Researcher: A phenylalanine sits on a loop at the binding site of our target, a probable glycine cleavage system H protein from Candidatus Marsarchaeota.

The target sequence is: MTLVPQNLLYSKEHEWLRVDDSQKALCTVGITDYAQAKLGDIVVVELPKVGSRVEFMKPAANIESFKAVSEVYSPITGEVVEVNQKVVQDPGVVNRDPYGEGWLFKVRATKLEEETRLLLDANAYQKLIGEMS

The starting minibinder, 94 residues long, is: SNMTPEERAKESARVKRFARGLRNYANILRSDLRRRGILTPEMERLVEEIEGYFNQFKALPDGAPLEEVQALAAKMLERAEPLVALAEEARAAQ

This is the structural model for those sequences.
């Protein structure tokens, strides 16, 4: 059974967003448990550069597994302020803990309220992946 | 398909990153299996074969044909797949 935390927002492309600090517009981005399971063992993670701009639902990172190459879209527009060096050094952490240690990058959002309204809550995301199975 | 020189260069760079990632993956997996006490001689041989192909990969000249880059990465992957399968079996038996 796939894990879908209630405290996150989700894209239709299987990215999650955590609003860490709404006043500073700080967010964390990763891929869902559903996505890591579909990819299988991940061997490469390429992350955006700190200081670069990411745009809502445009490519921001790349993941390559034994089975597939996948783009990670950003679920939020803003400036990348941190990237997870642990997942670059040990991509398998994305498989083992996609919502915790497997986070990918952090964004200072520039359109936080507007764009979070476009994302799915956990119940809507759970319904989406139930329809896909 | 017919790639442009730019497309071929991008694909070569991607394959090179994948080969390095796969070699690192194999070394991390070996360390985990050793720590768990379930690393077998066959698993060790597979890791060493992956390292051997990676050394050939590193020895390729700048501008090596994409097909040669892809062939070495494929040999690494061919060794990595049974390694992963054996590791999954060993972990499941714990």
């Amino acid at each position: 059974m796939t894990l879908v935390p209630q405290n996150l927002l989700y894209s239709k492309e299987h990215e999650w967003l955590r609003v860490d600090d709404s006043q500073k517009a700080l967010c964390t981005v990763g891929i869902t448990d559903y996505a890591q399971a579909k990819l299988g063992d991940i061997v490469v993670v390429e992350l955006p550069k700190v200081g670069s701009r990411v745009e809502f639902m445009k490519p921001a990172a790349n993941i390559e597994s034994f089975k597939a190459v996948s783009e990670v879209y950003s679920p939020i527009t803003g400036e990348v302020v941190e990237v997870n060096q642990k997942v670059v050094q040990d991509p398998g952490v994305v498989n083992r803990d996609p919502y915790g240690e497997g986070w990918l990058f952090k964004v200072r959002a520039t359109k936080l309220e507007e764009e979070t309204r476009l994302l799915l809550d956990a119940n809507a995301y759970q319904k989406l992946i139930g329809e896909m199975s | 398909s017919n790639m442009t020189p730019e497309e071929r260069a991008k694909e070569s760079a991607r394959v090179k990153r994948f080969a390095r990632g796969l070699r690192n993956y194999a070394n991390i997996l070996r360390s985990d299996l050793r720590r768990r006490g379930i690393l077998t001689p066959e698993m060790e041989r597979l890791v060493e074969e992956i390292e051997g192909y990676f050394n050939q990969f590193k020895a390729l000249p700048d501008g090596a044909p994409l097909e040669e880059v892809q062939a070495l990465a494929a040999k690494m992957l061919e060794r990595a797949e049974p390694l992963v399968a054996l590791a999954e079996e060993a972990r499941a038996a714990q």

How do they meet?

Modeller: Every structure and effect on binding here is computed, not measured. The binder's first and third helices meet that loop residue, Phe66. The first helix also reaches the target's Val43, Glu46, Glu64 and Val69 on strands, and Asp41 and Asp90 on loops.

Researcher: The first step changes binder isoleucine 28 to arginine, in the first helix, where it rests against the target's Asp90. What happens?

Modeller: Predicted binding is essentially unchanged, so isoleucine stays. Arginine keeps the contact, adds a salt bridge to Asp90 and hydrogen-bonds to the backbone of target Gln89. The cost of shedding water may offset those gains.

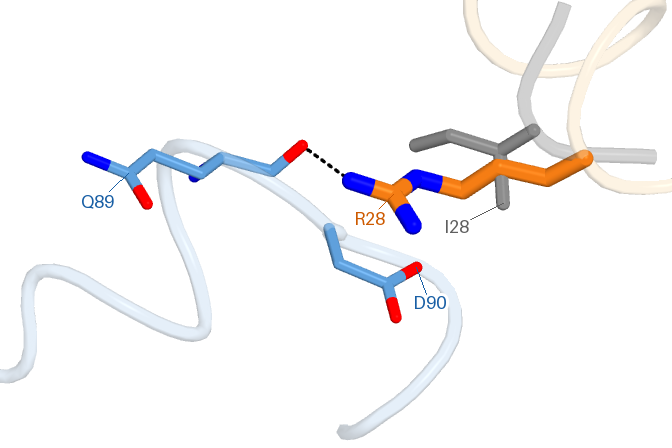
Isoleucine 28 to arginine, with the old side chain gray, the new one orange, and target residues Gln89 and Asp90 blue. Dashes in these pictures mark polar contacts in a single prediction; the text goes by what most predictions agree on, which may be fewer bonds.

Researcher: In the third helix, binder Ala80 touches the target's Phe66. What about alanine 80 to arginine?

Modeller: It scores far below the running best and is dropped. No reliable bound arrangement emerges, perhaps because a long, charged side chain cannot fit beside the ring.

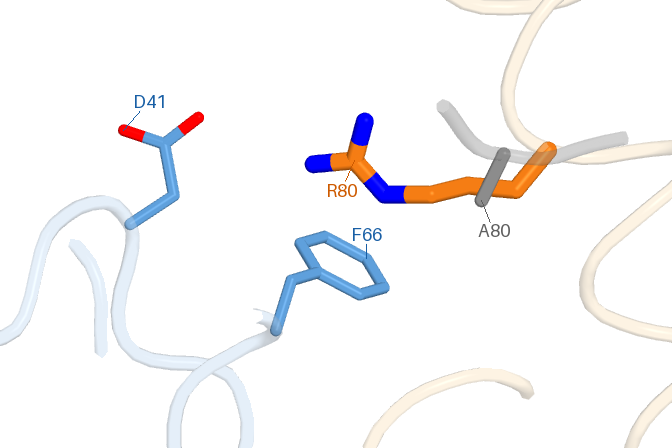
Alanine 80 to arginine, with target Asp41 and Phe66.

Researcher: Arg17, in the binder's first helix, forms a salt bridge with target Glu46. How does arginine 17 to glycine fare?

Modeller: The predicted effect is neutral, and arginine stays. Glycine only grazes target Val44, so the salt bridge seems to contribute little.

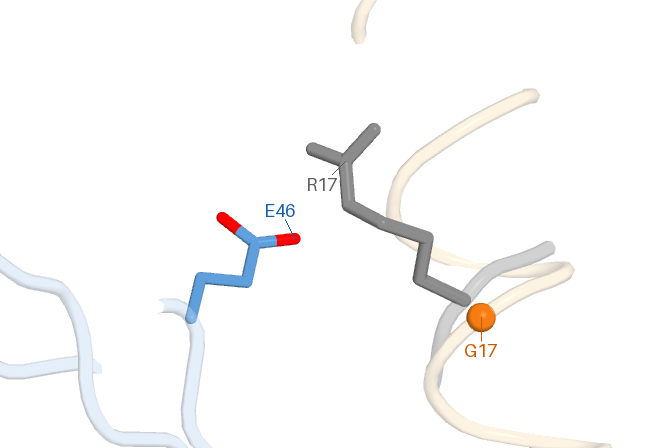
Arginine 17 to glycine, with target Glu46.

Researcher: On the same helix, Tyr25 lies against the target's Asp41, Val43 and Phe66, and hydrogen-bonds to Asp41. What does tyrosine 25 to phenylalanine do?

Modeller: It comes out ahead in the prediction and becomes the running best. The ring keeps those neighbours without the hydrogen bond. Partly burying the hydroxyl probably costs more than its bond repays.

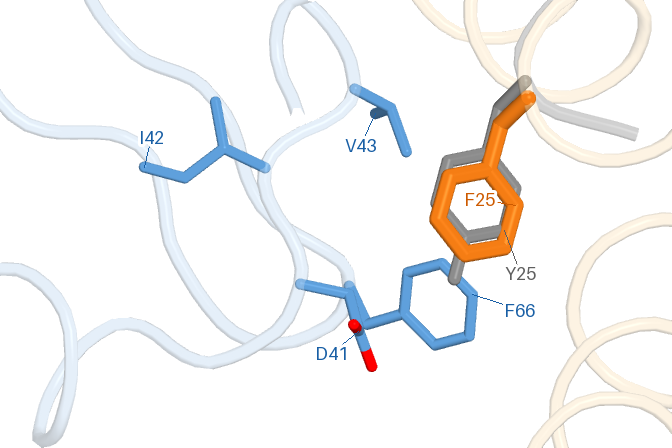
Tyrosine 25 to phenylalanine, with target Asp41, Ile42, Val43 and Phe66.

Researcher: And isoleucine 28 to alanine, at the binder's contact with target Asp90?

Modeller: Predicted binding is greatly reduced, so isoleucine remains. Alanine makes no lasting target contact, and binder Glu81 loses the contact with target Phe66 that it has in the running best. Since arginine is tolerated, this position may need reach more than a particular chemistry.

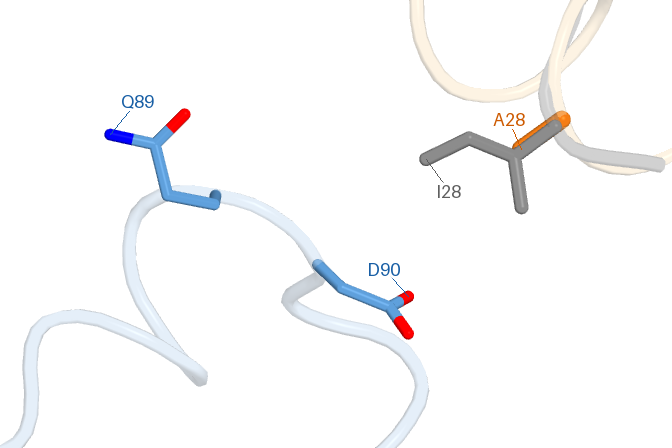
Isoleucine 28 to alanine, with target Gln89 and Asp90.

Researcher: Phe57, in the binder's second helix, has no regular contact with the target. What comes of phenylalanine 57 to valine?

Modeller: The mutation is predicted to stabilize the complex and is carried forward. Valine does not engage the target either, but binder Glu88 no longer sits near the like charge of target Asp41. A shift in helix packing may ease that repulsion, though the evidence is indirect.

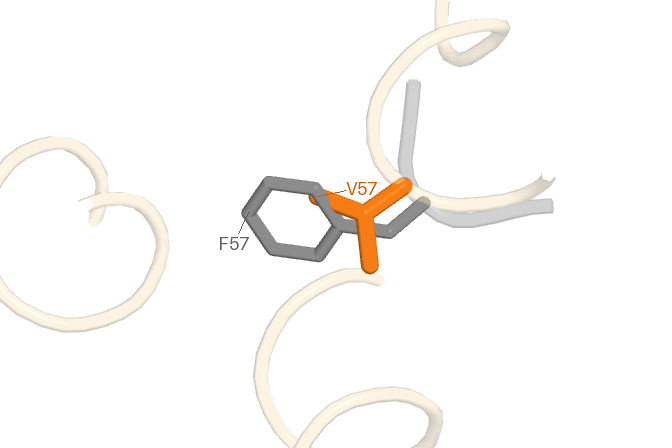
Phenylalanine 57 to valine, with no target residue near enough to draw.

Researcher: Binder Phe25 touches the target's Asp41, Val43 and Phe66. With Val57 present, what about returning phenylalanine 25 to tyrosine?

Modeller: That comes out behind in the prediction, and phenylalanine stays. The hydrogen bond to Asp41 returns, again suggesting that the hydroxyl is a net cost here.

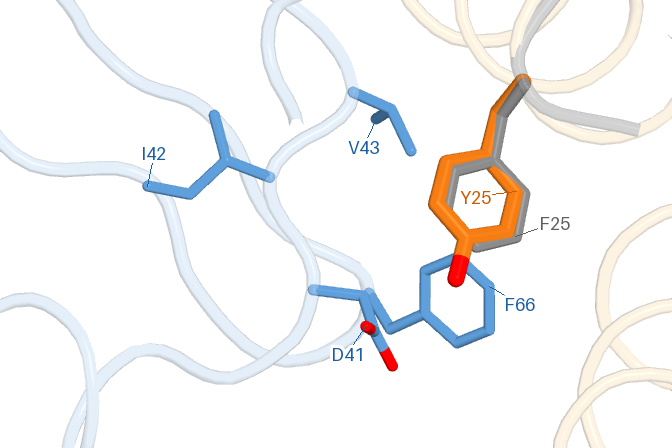
Phenylalanine 25 to tyrosine, with target Asp41, Ile42, Val43 and Phe66.

Researcher: How about binder alanine 80 to leucine, against the target's Phe66?

Modeller: The predicted effect is strongly negative, so alanine is kept. Leucine still touches Phe66, but binder Glu81 loses that contact, while binder Leu22 gains one with target Val43. The extra bulk probably disturbs how the helices sit around the ring, even though it is hydrophobic.

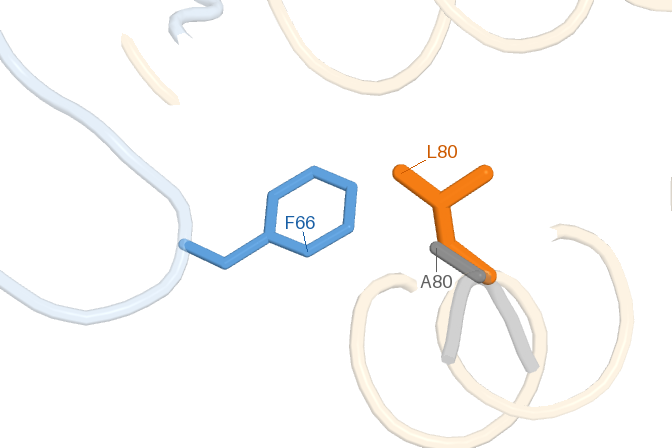
Alanine 80 to leucine, with target Phe66.

Researcher: One helical turn along, binder Val84 also meets Phe66. What follows from valine 84 to serine?

Modeller: Predicted binding is improved, and Ser84 joins the running best. Serine stays against Phe66 and hydrogen-bonds to target Asp41, while binder Leu22 gains contact with target Val43. The smaller side chain may let the surfaces settle together, but this step alone cannot separate size from bonding.

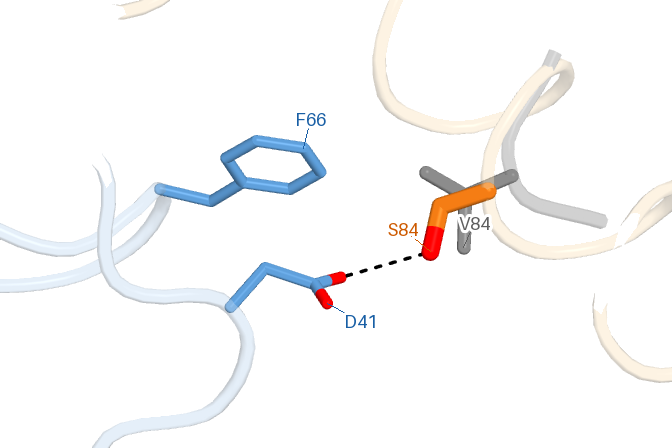
Valine 84 to serine, with target Asp41 and Phe66.

Researcher: At that same spot between the target's Asp41 and Phe66, what about serine 84 to tyrosine?

Modeller: It falls far behind in the prediction, and serine stays. The binder cannot be placed with confidence, plausibly because there is no room for a large ring.

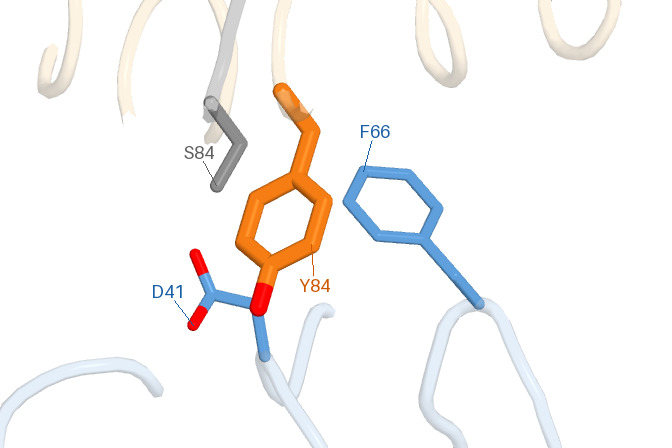
Serine 84 to tyrosine, with target Asp41 and Phe66.

Researcher: Leu77, in the binder's third helix, leans on target Phe66. What does leucine 77 to alanine do?

Modeller: It is predicted to destabilize the complex severely and is set aside. Alanine has no persistent target contact, which likely leaves part of the ring uncovered.

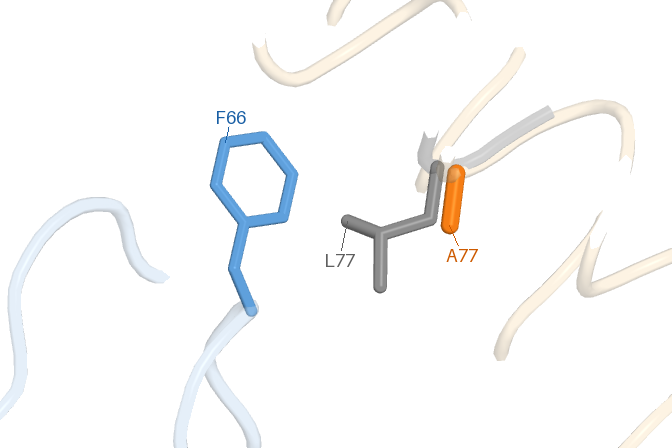
Leucine 77 to alanine, with target Phe66.

Researcher: Glu81, on that helix, also borders the target's Phe66. And glutamate 81 to tyrosine?

Modeller: It scores about level with the running best, which keeps glutamate. Tyrosine touches Phe66 too, while binder Arg14 takes over from binder Phe18 in packing against target Glu64. An aromatic ring here appears to offer no advantage.

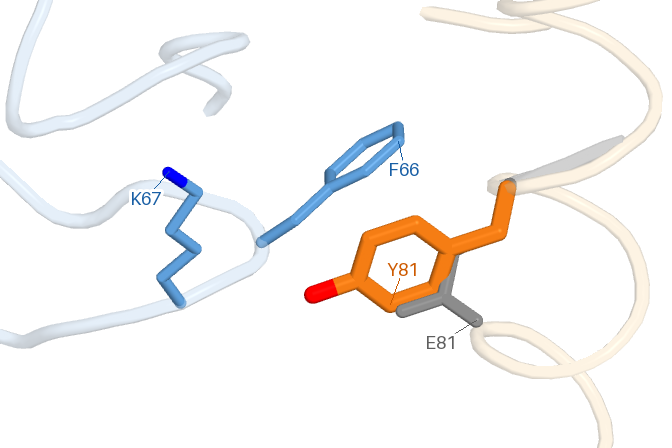
Glutamate 81 to tyrosine, with target Phe66 and Lys67.

Researcher: Binder Arg30, in the first helix, makes no sustained target contact. What of arginine 30 to lysine?

Modeller: Predicted binding is about the same, and arginine remains. Lysine also stays clear of the target and keeps the positive charge, so presumably little changes.

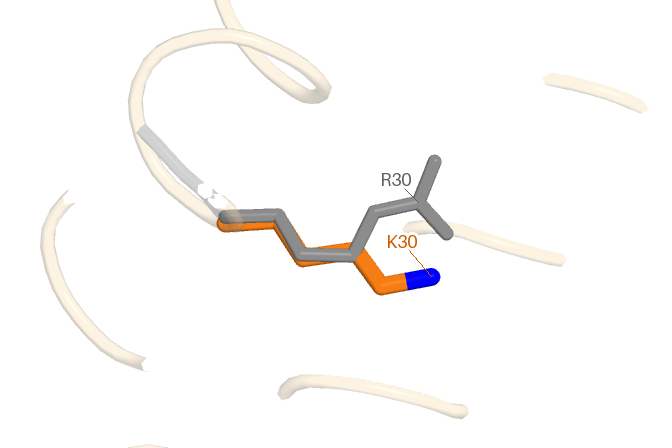
Arginine 30 to lysine, with no target residue close enough to show.

Researcher: Back at the binder's alanine beside target Phe66, how does alanine 80 to tyrosine fare?

Modeller: It scores far below the running best and is not kept. Tyrosine touches Phe66 and hydrogen-bonds to target Asp41, but the first helix loses contacts: Leu22 with target Val43, Phe25 with Phe66, and Ile28 with target Asp90. Phe25 now meets target Gly92. As with arginine and leucine, excess bulk is the likely cause.

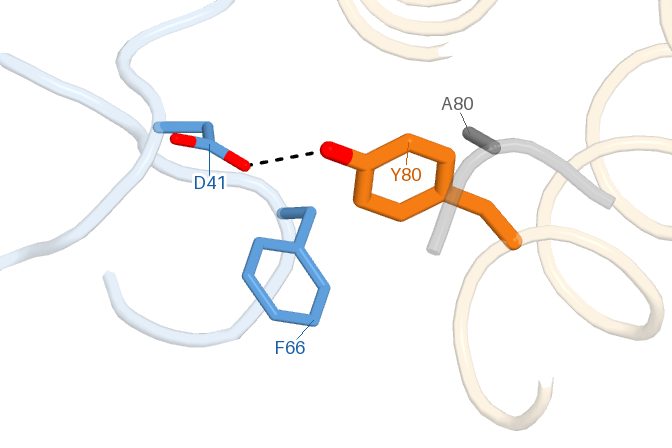
Alanine 80 to tyrosine, with target Asp41 and Phe66.

Researcher: What about binder phenylalanine 25 to isoleucine, where the ring sits among the target's Asp41, Val43 and Phe66?

Modeller: Predicted binding is sharply reduced, so phenylalanine stays. There is no dependable model of the complex to inspect. A shorter, branched side chain may be unable to span the surface that a flat ring covers.

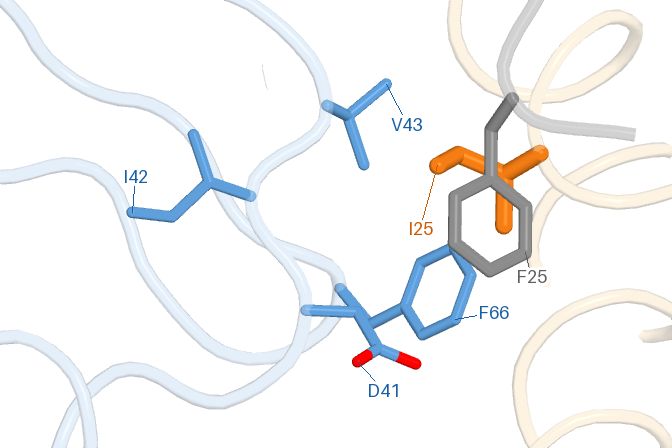
Phenylalanine 25 to isoleucine, with target Asp41, Ile42, Val43 and Phe66.

Researcher: Binder Ser84 touches target Phe66 and hydrogen-bonds to Asp41. What happens with serine 84 to alanine?

Modeller: The two come out roughly even in the prediction, and serine is retained. Alanine keeps the Phe66 contact without the hydrogen bond, suggesting that serine's advantage over valine comes mainly from its small size.

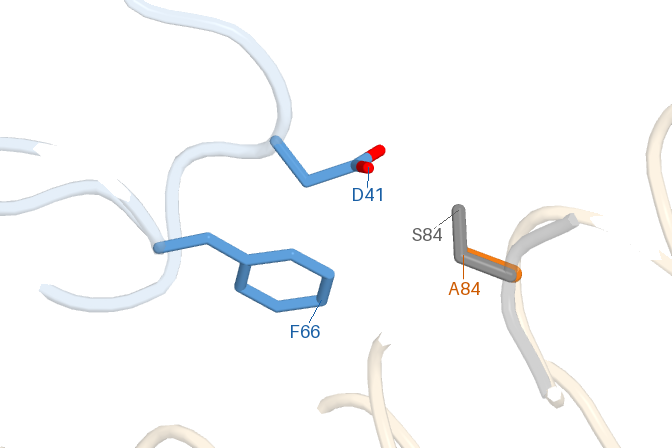
Serine 84 to alanine, with target Asp41 and Phe66.

Researcher: And binder arginine 17 to lysine, at the salt bridge with target Glu46?

Modeller: Predicted binding is effectively unchanged, and arginine stays. Lysine preserves the bridge and lies against the target's Val44 and Glu46. With glycine also tolerated, this position seems to matter little.

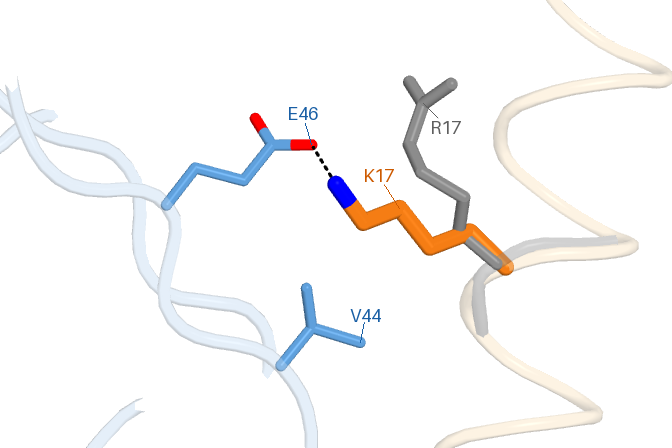
Arginine 17 to lysine, with target Val44 and Glu46.

Researcher: Which design is best overall?

Modeller: The one combining tyrosine 25 to phenylalanine, phenylalanine 57 to valine and valine 84 to serine. It comes out far ahead of the start in the prediction, with a confidently modelled interface.

Its sequence is: SNMTPEERAKESARVKRFARGLRNFANILRSDLRRRGILTPEMERLVEEIEGYFNQVKALPDGAPLEEVQALAAKMLERAEPLSALAEEARAAQ

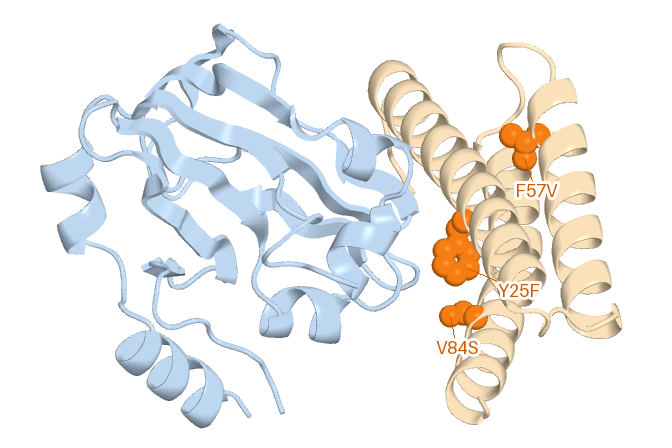
The whole final complex, with the target pale blue, the binder pale orange and side chains that differ from the start as orange spheres.

Researcher: So what does this target want from a binder?

Modeller: The predictions favor a close-fitting, largely hydrophobic pocket around the target's Phe66, formed by binder Leu22, Phe25, Leu77, Ala80, Glu81 and Ser84. They prefer an aromatic ring without a hydroxyl at 25, leucine's reach at 77, alanine at 80, and serine or alanine at 84. Outside the pocket, they favor valine over phenylalanine at 57, and a side chain at 28 long enough to meet target Asp90.

Binder Arg14, Phe18 and Leu22 contact the target's strands, but no step tests their importance. The salt bridges and hydrogen bonds that are tested bring little or no predicted benefit. Above all, the predictions argue against adding bulk at 80 or 84, trimming 28 or 77 to alanine, and giving up the ring at 25.